A binder for this site on hydrogenase-4 component A must cover exposed nonpolar side chains, scattered over helices and loops, while accommodating the charges and backbone groups between them. Every structure and every change in binding described here is predicted by computation, not measured.

Target sequence: MNSFVVAAPNKCIGCRTCEVACVVAHSSENIFTSTKREIEFNPRLSVVKTAAVSAPIQCRHCEDAPCANACSEGCIVNKEGVIYINQRTCIGCKTCILACPFGAIEMAASYEGGEKKQQAGLKCDDGGKLCFKEKMVANKCDLCLGREGGPACMEVCPTDALRIVNSDVIAGAMREKRRRSVIIRDYSYL

Starting binder, a 66-residue helical miniprotein: QEEEEFLRRFREILEQFRESEEDEERREQLGQEFWDDYLENRHEIAPFLEQFPEEFYELIKYFFFQ

The predicted pose of the binder on its target:
Amino acid sequence: MNSFVVAAPNKCIGCRTCEVACVVAHSSENIFTSTKREIEFNPRLSVVKTAAVSAPIQCRHCEDAPCANACSEGCIVNKEGVIYINQRTCIGCKTCILACPFGAIEMAASYEGGEKKQQAGLKCDDGGKLCFKEKMVANKCDLCLGREGGPACMEVCPTDALRIVNSDVIAGAMREKRRRSVIIRDYSYL
Amino acid sequence: QEEEEFLRRFREILEQFRESEEDEERREQLGQEFWDDYLENRHEIAPFLEQFPEEFYELIKYFFFQ
């Protein structure tokens, strides 16, 4: 069973520090020393604010992933319990974005060797001058797979609103819901 | 009290960061100092962040991604 990170809405304060940490954790450039401002701000989670609450929204690493089922190129796979996008083979069709029930997938620029990749043939008209169009790929939370400290968003959260949900957490929640159902029930329909 | 001390330290780091645009090693040191200070104090400053979440976020984005 795949794990995922989710926020308790009653603990989130809307500071968006998790978004910054996410970009830092996925950046190959040192953001503190670079005079090159080539680092795009492409966080893999997004804080949503409503009138009542705030919470970051990110990939749930679905067991039967709608994004993978929609991908014609087979780019989206289960890798070590993470629903992972192989961006190298992505064609940028955007179908996975529409398939995701959480809005957890966005388009991001593709990089190689610290530079934005360009498409092989497609060009754009920039003021009458033809330039190769930048390569755009699907981008989403990957649980910071391979990161020594784990998910960066959890690490920086000032209220510990972001928590990992694994099979043990799910089993515990199910047991508690079942217990409540026995203790407090409306039997008026019987 | 702890919020005022954090703000003072943060402003000092930010100003030194702006003044060191041409000093790559100094910027790296300041950046690491900022993150270490935040991580150490993040639970203590949460009430301040709750009062000014947009201001803090925009300042960090400006500081790191401008």

Each variant is built on the incumbent, the best design so far, and compared with it. All substitutions are in the binder, and residues of the other chain are identified as the target's.

## Variant 1

The substitutions are Glu24 to Lys, Arg42 to Asn, Leu49 to Val and Glu50 to Leu. Glu24, Leu49 and Glu50 touch target Thr33, Pro158 and Ile13, respectively, while Arg42 hydrogen-bonds to the backbone of target Glu155 and Cys157. In the prediction, this variant looks like a large step backward. No reliable complex emerges. Asn may be too short to make the arginine's bonds, but four simultaneous changes obscure the cause.

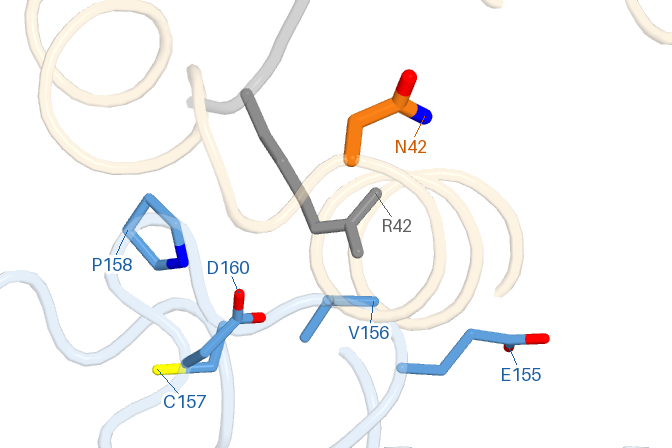
Arg42 to Asn beside target Glu155 to Asp160, overlaid on the incumbent's pose, with the old side chain gray, the new one orange and target residues blue. These views use one predicted model apiece and draw its polar contacts as dashes; the description keeps to bonds found in a majority of the models.

## Variant 2

This variant changes Glu28 to Val, Leu49 to Ile, Tyr57 to Phe and Lys61 to Gln. Glu28 meets target Thr33, Leu49 target Pro158, and Lys61 target Phe41. Tyr57 lies against target Arg16, Val20 and Phe41 and hydrogen-bonds to target Glu19. Under these substitutions, predicted affinity goes up, and all four enter the incumbent.

Val28 adds target Phe32 to its contacts, and Ile49 adds target Ile13 and Cys15. Phe57 keeps the ring's packing without the hydrogen bond, while Gln61 only grazes the surface. Broader nonpolar contact plausibly explains the collective gain.

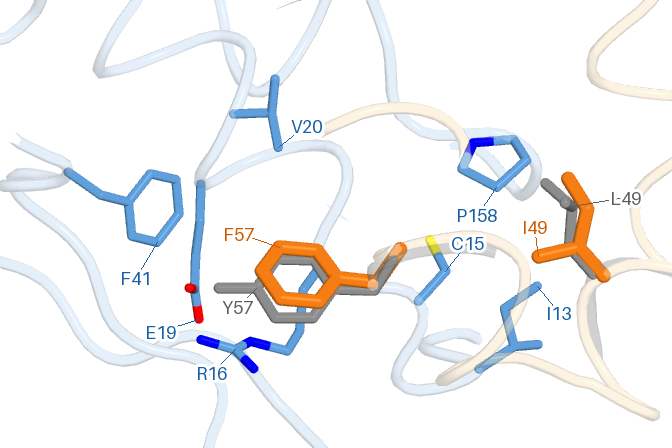
Tyr57 to Phe and Leu49 to Ile, with target Ile13, Cys15, Arg16, Glu19, Val20, Phe41 and Pro158.

## Variant 3

Next come Ile49 to Phe, Glu50 to Phe and Phe57 to Tyr. The first two positions share target Ile13, and the third covers target Arg16, Val20 and Phe41. The model says the interface weakens severely, and it cannot place the binder with confidence. Since the starting design accommodates Tyr57, crowding by two adjacent new rings is the likelier explanation.

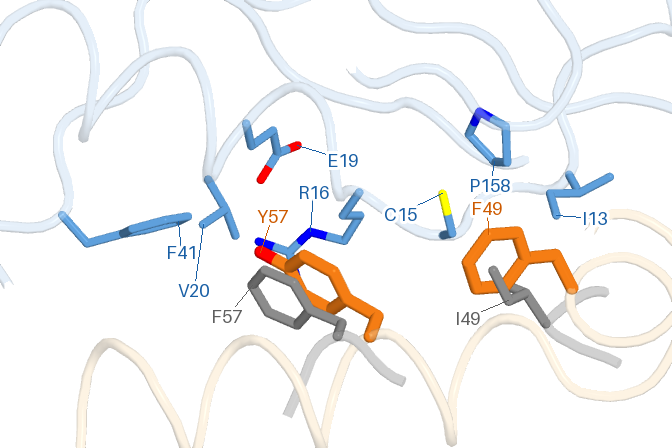
Phe57 to Tyr and Ile49 to Phe, near target Ile13, Arg16, Val20 and Pro158.

## Variant 4

Here the changes are Val28 to Leu, Glu54 to Trp and Phe57 to Tyr. Val28 touches target Phe32 and Thr33, Glu54 forms a salt bridge with target Lys49, and Phe57 rests on target Arg16, Val20 and Phe41. In predicted binding, the advantage goes to the incumbent.

Leu28 retains only target Phe32. Tyr57 keeps its packing and hydrogen-bonds to target Arg16, which Trp54 merely brushes. Trading a charge pair for a poorly engaged ring may account for the loss.

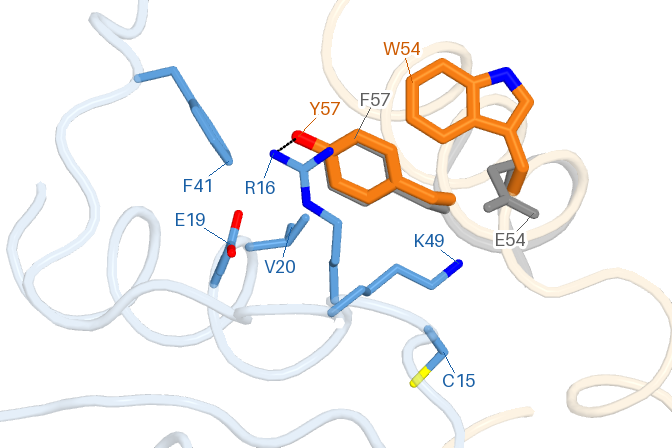
Phe57 to Tyr and Glu54 to Trp, with target Arg16, Val20, Phe41 and Lys49.

## Variant 5

This variant combines Leu39 to Val, His43 to Met and Phe56 to Asn. Leu39 contacts target Val156, His43 hydrogen-bonds to target Asp160, and Phe56 skims target Thr17. The computed consequence for complex formation is a large loss.

All three replacements make only marginal contact. Binder Tyr38 also releases target Val156, despite gaining a hydrogen bond to target Thr17, and binder Arg42 loses its salt bridge to target Asp160. These neighboring interactions appear to depend on one another.

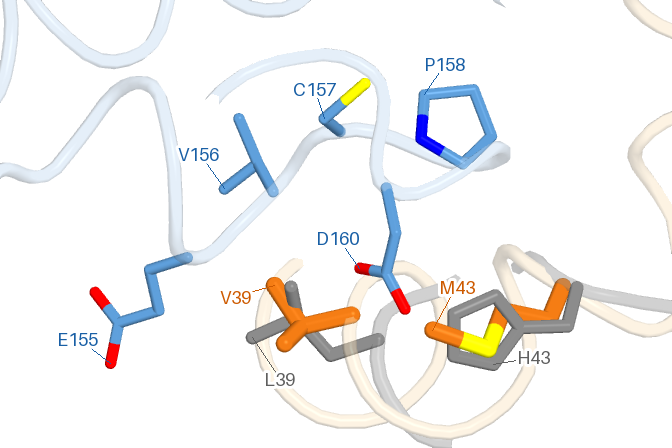
His43 to Met and Leu39 to Val, beside target Glu155 to Asp160.

## Variant 6

The sole substitution is Gln66 to Lys, at the binder's C terminus, which lightly touches target Arg37. The modelled result looks like a wash, and the incumbent stays. Lys66 finds no lasting partner, suggesting that this position contributes little.

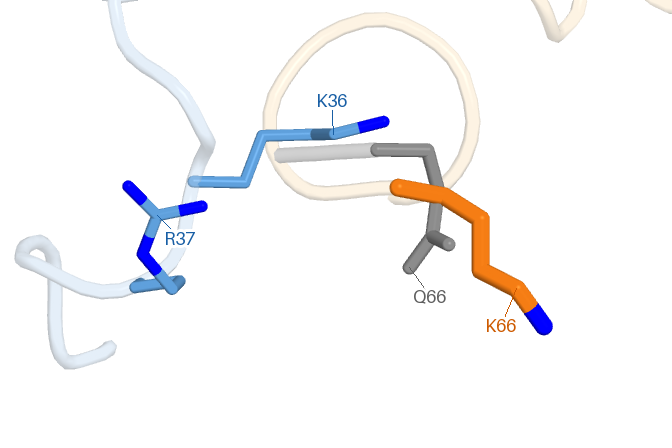
Gln66 to Lys, near target Lys36 and Arg37.

## Variant 7

The third helix receives Phe57 to Asp, Gln61 to Trp and Phe64 to Lys. Phe57 covers target Arg16, Val20 and Phe41, Gln61 grazes the latter two, and Phe64 contacts target Val20, Val24, Ile31 and Phe32. With these changes, expected affinity goes down.

Asp57 scarcely reaches the target, and Trp61 makes no stable contact. Lys64 meets target Phe41 and pairs with target Glu19, but sits near the like charge of target Arg16. Charged groups seem poor replacements for rings over this nonpolar patch.

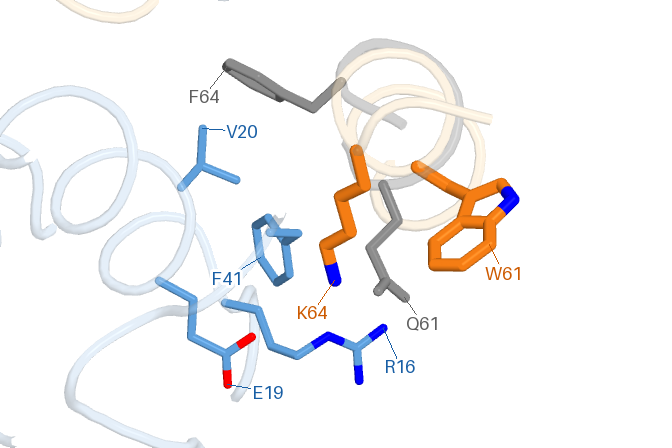
Phe64 to Lys and Gln61 to Trp, with the old binder overlaid on the new pose beside target Arg16, Glu19, Val20 and Phe41.

## Variant 8

The substitutions are Arg27 to Tyr, Glu50 to Asp and Phe64 to Val. Arg27 has no persistent partner in the incumbent, Glu50 touches target Ile13, and Phe64 spans target Val20, Val24, Ile31 and Phe32. The model predicts a weaker interface.

Tyr27 brushes target Ser34, and Asp50 preserves the existing contact. Val64 reaches only target Val20 and Ile31, so it may be too short to cover target Phe32.

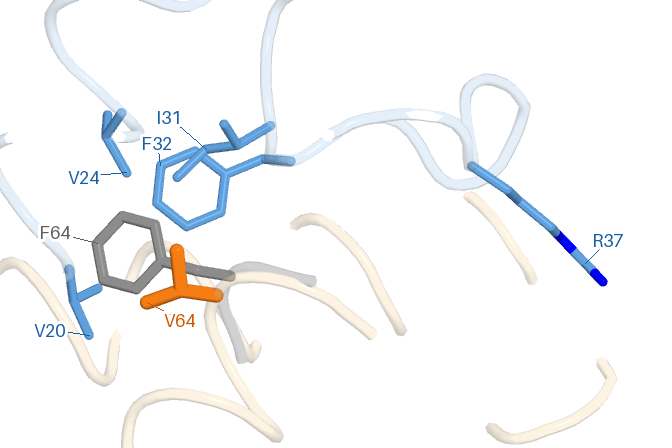
Phe64 to Val, with target Val20, Val24, Ile31, Phe32 and Arg37.

## Variant 9

This variant carries Glu24 to Ala, Gln32 to Asn, Arg42 to Pro and Phe57 to Tyr. Glu24 now touches target Ser34, Gln32 skims target Phe32, Arg42 binds the target loop around Cys157 and Asp160, and Phe57 lies over target Val20. The predicted comparison favors the incumbent by a wide margin, with no credible pose for the variant. Pro42 is the leading suspect, since it removes the arginine's bonds and can disrupt the helix.

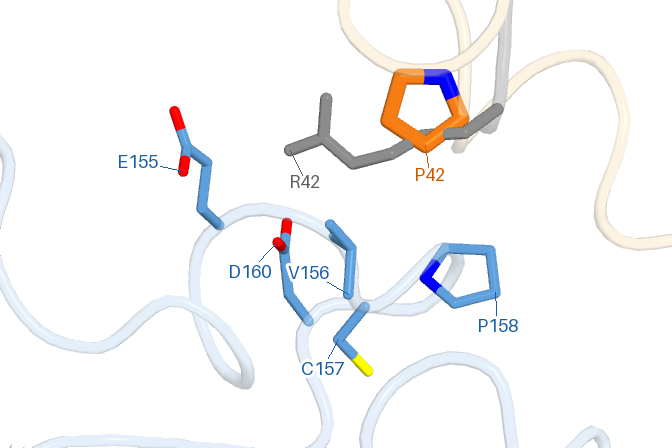
Arg42 to Pro, beside target Glu155 to Asp160.

## Variant 10

The changes are Val28 to His, Tyr38 to Val, Pro53 to His and Gln61 to Phe. Val28 meets target Phe32 and Thr33, while Pro53 and Gln61 make glancing contacts. Tyr38 rests on target Thr17 and Val156, hydrogen-bonding to the latter's backbone. Complex formation is predicted to suffer greatly.

His28 keeps both contacts, His53 hydrogen-bonds to target Lys49, and Phe61 meets target Phe41. Val38, however, loses touch with the target, and binder Arg42 loses its salt bridge. These losses probably outweigh the additions.

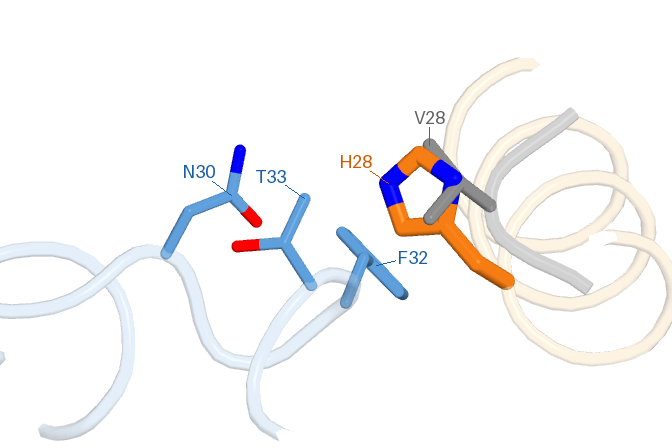
Val28 to His, with target Asn30, Phe32 and Thr33.

## Variant 11

Phe64 to Leu alters the residue lying against target Val20, Val24, Ile31 and Phe32. Computationally, this looks like an improvement, and it becomes the incumbent.

Leu64 keeps target Ile31 and Phe32, while binder Phe65 picks up target Val24. Leucine may be long enough to reach target Phe32, unlike valine, while leaving its neighbor more room than a ring does.

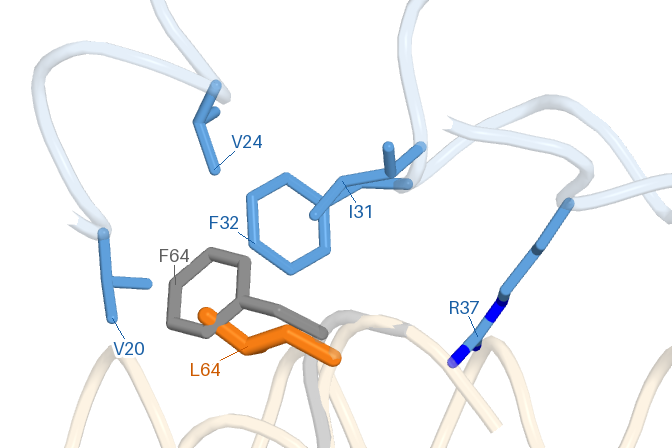
Phe64 to Leu, with target Val20, Val24, Ile31, Phe32 and Arg37.

## Variant 12

This variant combines Trp35 to Ala, Arg42 to Phe and Phe57 to Trp. Trp35 bridges target Thr17, Phe32 and Val156, Arg42 grips the target loop bearing Asp160, and Phe57 covers target Arg16, Val20 and Phe41. Predicted affinity falls sharply, and no dependable complex forms. Losing the tryptophan's surface or the arginine's bonds could each be responsible, as could the added bulk at position 57.

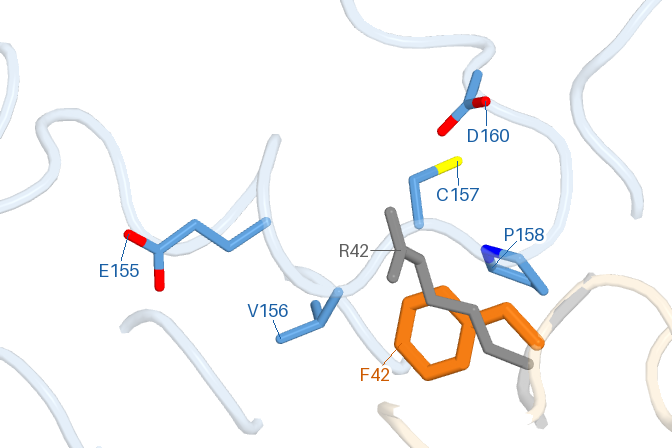
Arg42 to Phe, overlaid on the incumbent's pose beside target Glu155 to Asp160.

## Variant 13

Leu39 to Phe enlarges a side chain that touches target Val156. The model says this greatly weakens the interface.

Phe39 contacts both target Glu155 and Val156, but binder Trp35 loses target Val156, binder Arg42 its salt bridge, and binder Phe65 target Val20. The ring apparently gains its contact by disturbing the wider fit.

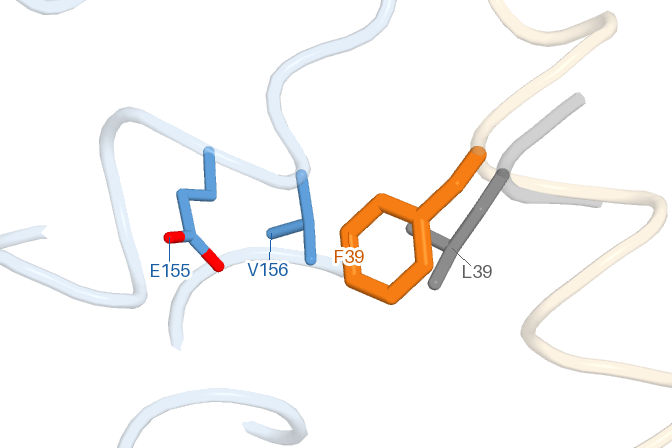
Leu39 to Phe, with target Glu155 and Val156.

## Variant 14

The substitutions are Arg27 to Asn, Leu39 to Met and Arg42 to Tyr. Arg27 is unengaged, Leu39 meets target Val156, and Arg42 bonds to the adjoining backbone and target Asp160. The incumbent holds a large predicted advantage, and the variant's placement is unresolved. Tyrosine lacks arginine's charge and multiple hydrogen-bond donors, a plausible cause, although Met39 may contribute.

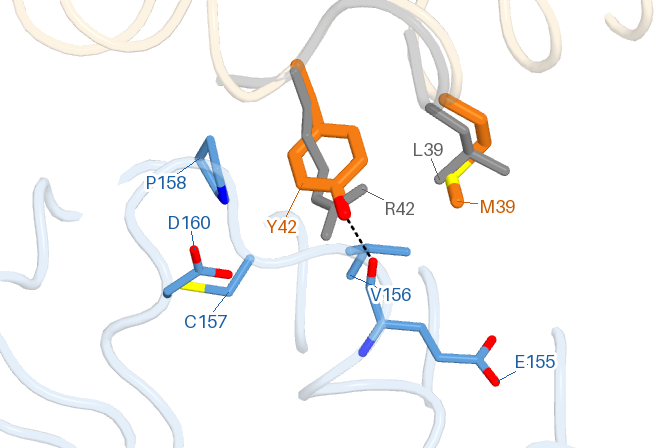
Arg42 to Tyr and Leu39 to Met, beside target Glu155 to Asp160.

## Variant 15

Tyr38 to Trp replaces the ring that touches target Thr17 and Val156 and hydrogen-bonds to the latter's backbone. The computed consequence is a large loss of binding.

Trp38 retains only target Thr17. The salt bridge from binder Arg42 disappears, as do contacts from binder Ile49 and Ile60. Tyrosine's shape and hydroxyl evidently matter more here than aromatic area.

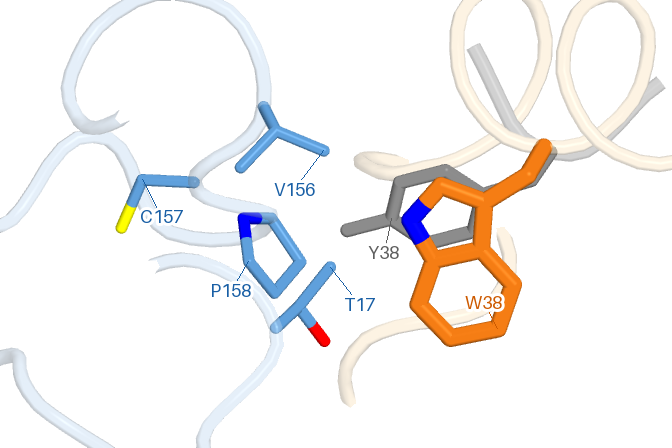
Tyr38 to Trp, with target Thr17, Val156, Cys157 and Pro158.

## Variant 16

This variant introduces Tyr38 to Glu, Ile60 to Val and Leu64 to Gly. Tyr38 engages target Thr17 and Val156, Ile60 target Thr17 and Val20, and Leu64 target Ile31 and Phe32. The prediction is a long step backward, with no trustworthy binding geometry. All three changes remove nonpolar surface, and glycine may also loosen the helix.

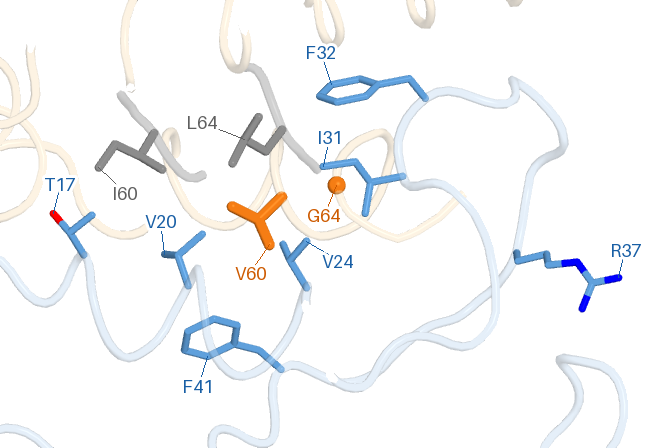
Leu64 to Gly and Ile60 to Val, with target Thr17, Val20, Val24, Ile31 and Phe32.

## Variant 17

The changes are Leu7 to Phe, Glu24 to Pro and Gln32 to Arg. Leu7 has no regular target contact, Glu24 now touches target Thr35, and Gln32 lies against target Phe32. Under these substitutions, predicted affinity rises, and all three are kept.

Phe7 remains unengaged, Pro24 and Arg32 keep their predecessors' partners, and binder Val28 gains target Thr35. Such similar contacts do not explain the gain or identify its source.

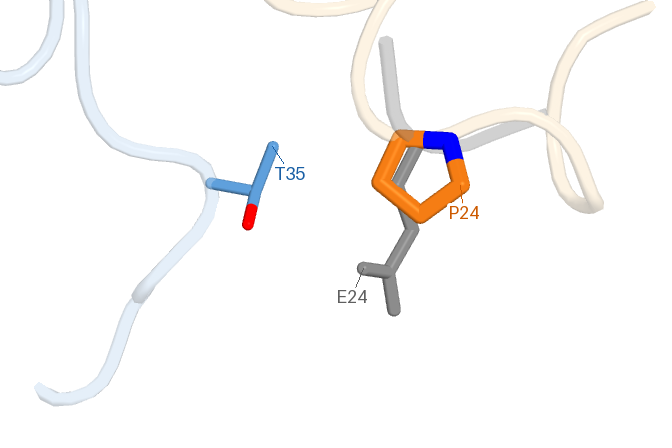
Glu24 to Pro, beside target Thr35.

## What the target asks of a binder

Variant 17 is the best design overall. It has a confidently modelled interface and is predicted to bind far better than the starting design.

Final binder: QEEEEFFRRFREILEQFRESEEDPERRVQLGREFWDDYLENRHEIAPFIEQFPEEFFELIQYFLFQ

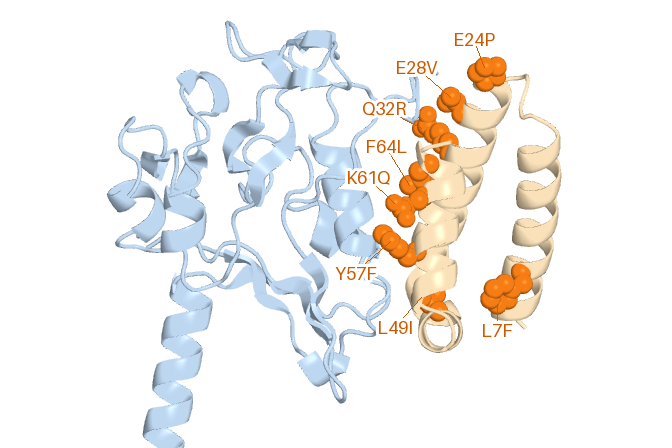
The final complex, with the target pale blue, the binder pale orange and side chains that differ from the start as orange spheres.

The predictions favor a precise fit of the binder's second helix to the target segment from Glu155 to Asp160. Binder Tyr38 and Arg42 hydrogen-bond to its backbone, Arg42 and His43 engage target Asp160, and Trp35 and Leu39 cover target Val156. Every variant altering one of these five fares much worse, though only positions 38 and 39 are tested alone.

Elsewhere, the favored side chains are mostly nonpolar and well matched in size. Binder Ile49 sits by target Ile13 and Pro158, Phe57, Ile60 and Phe65 surround target Val20, and Val28 and Leu64 meet target Phe32. Binder Glu54 supplies a complementary charge for target Lys49.

The predictions argue against larger rings at binder positions 38 and 39 and, less directly, against replacing Arg42, placing charges at 57 and 64, or shortening 64 beyond leucine. An added contact appears worthwhile only when the surrounding interactions survive it.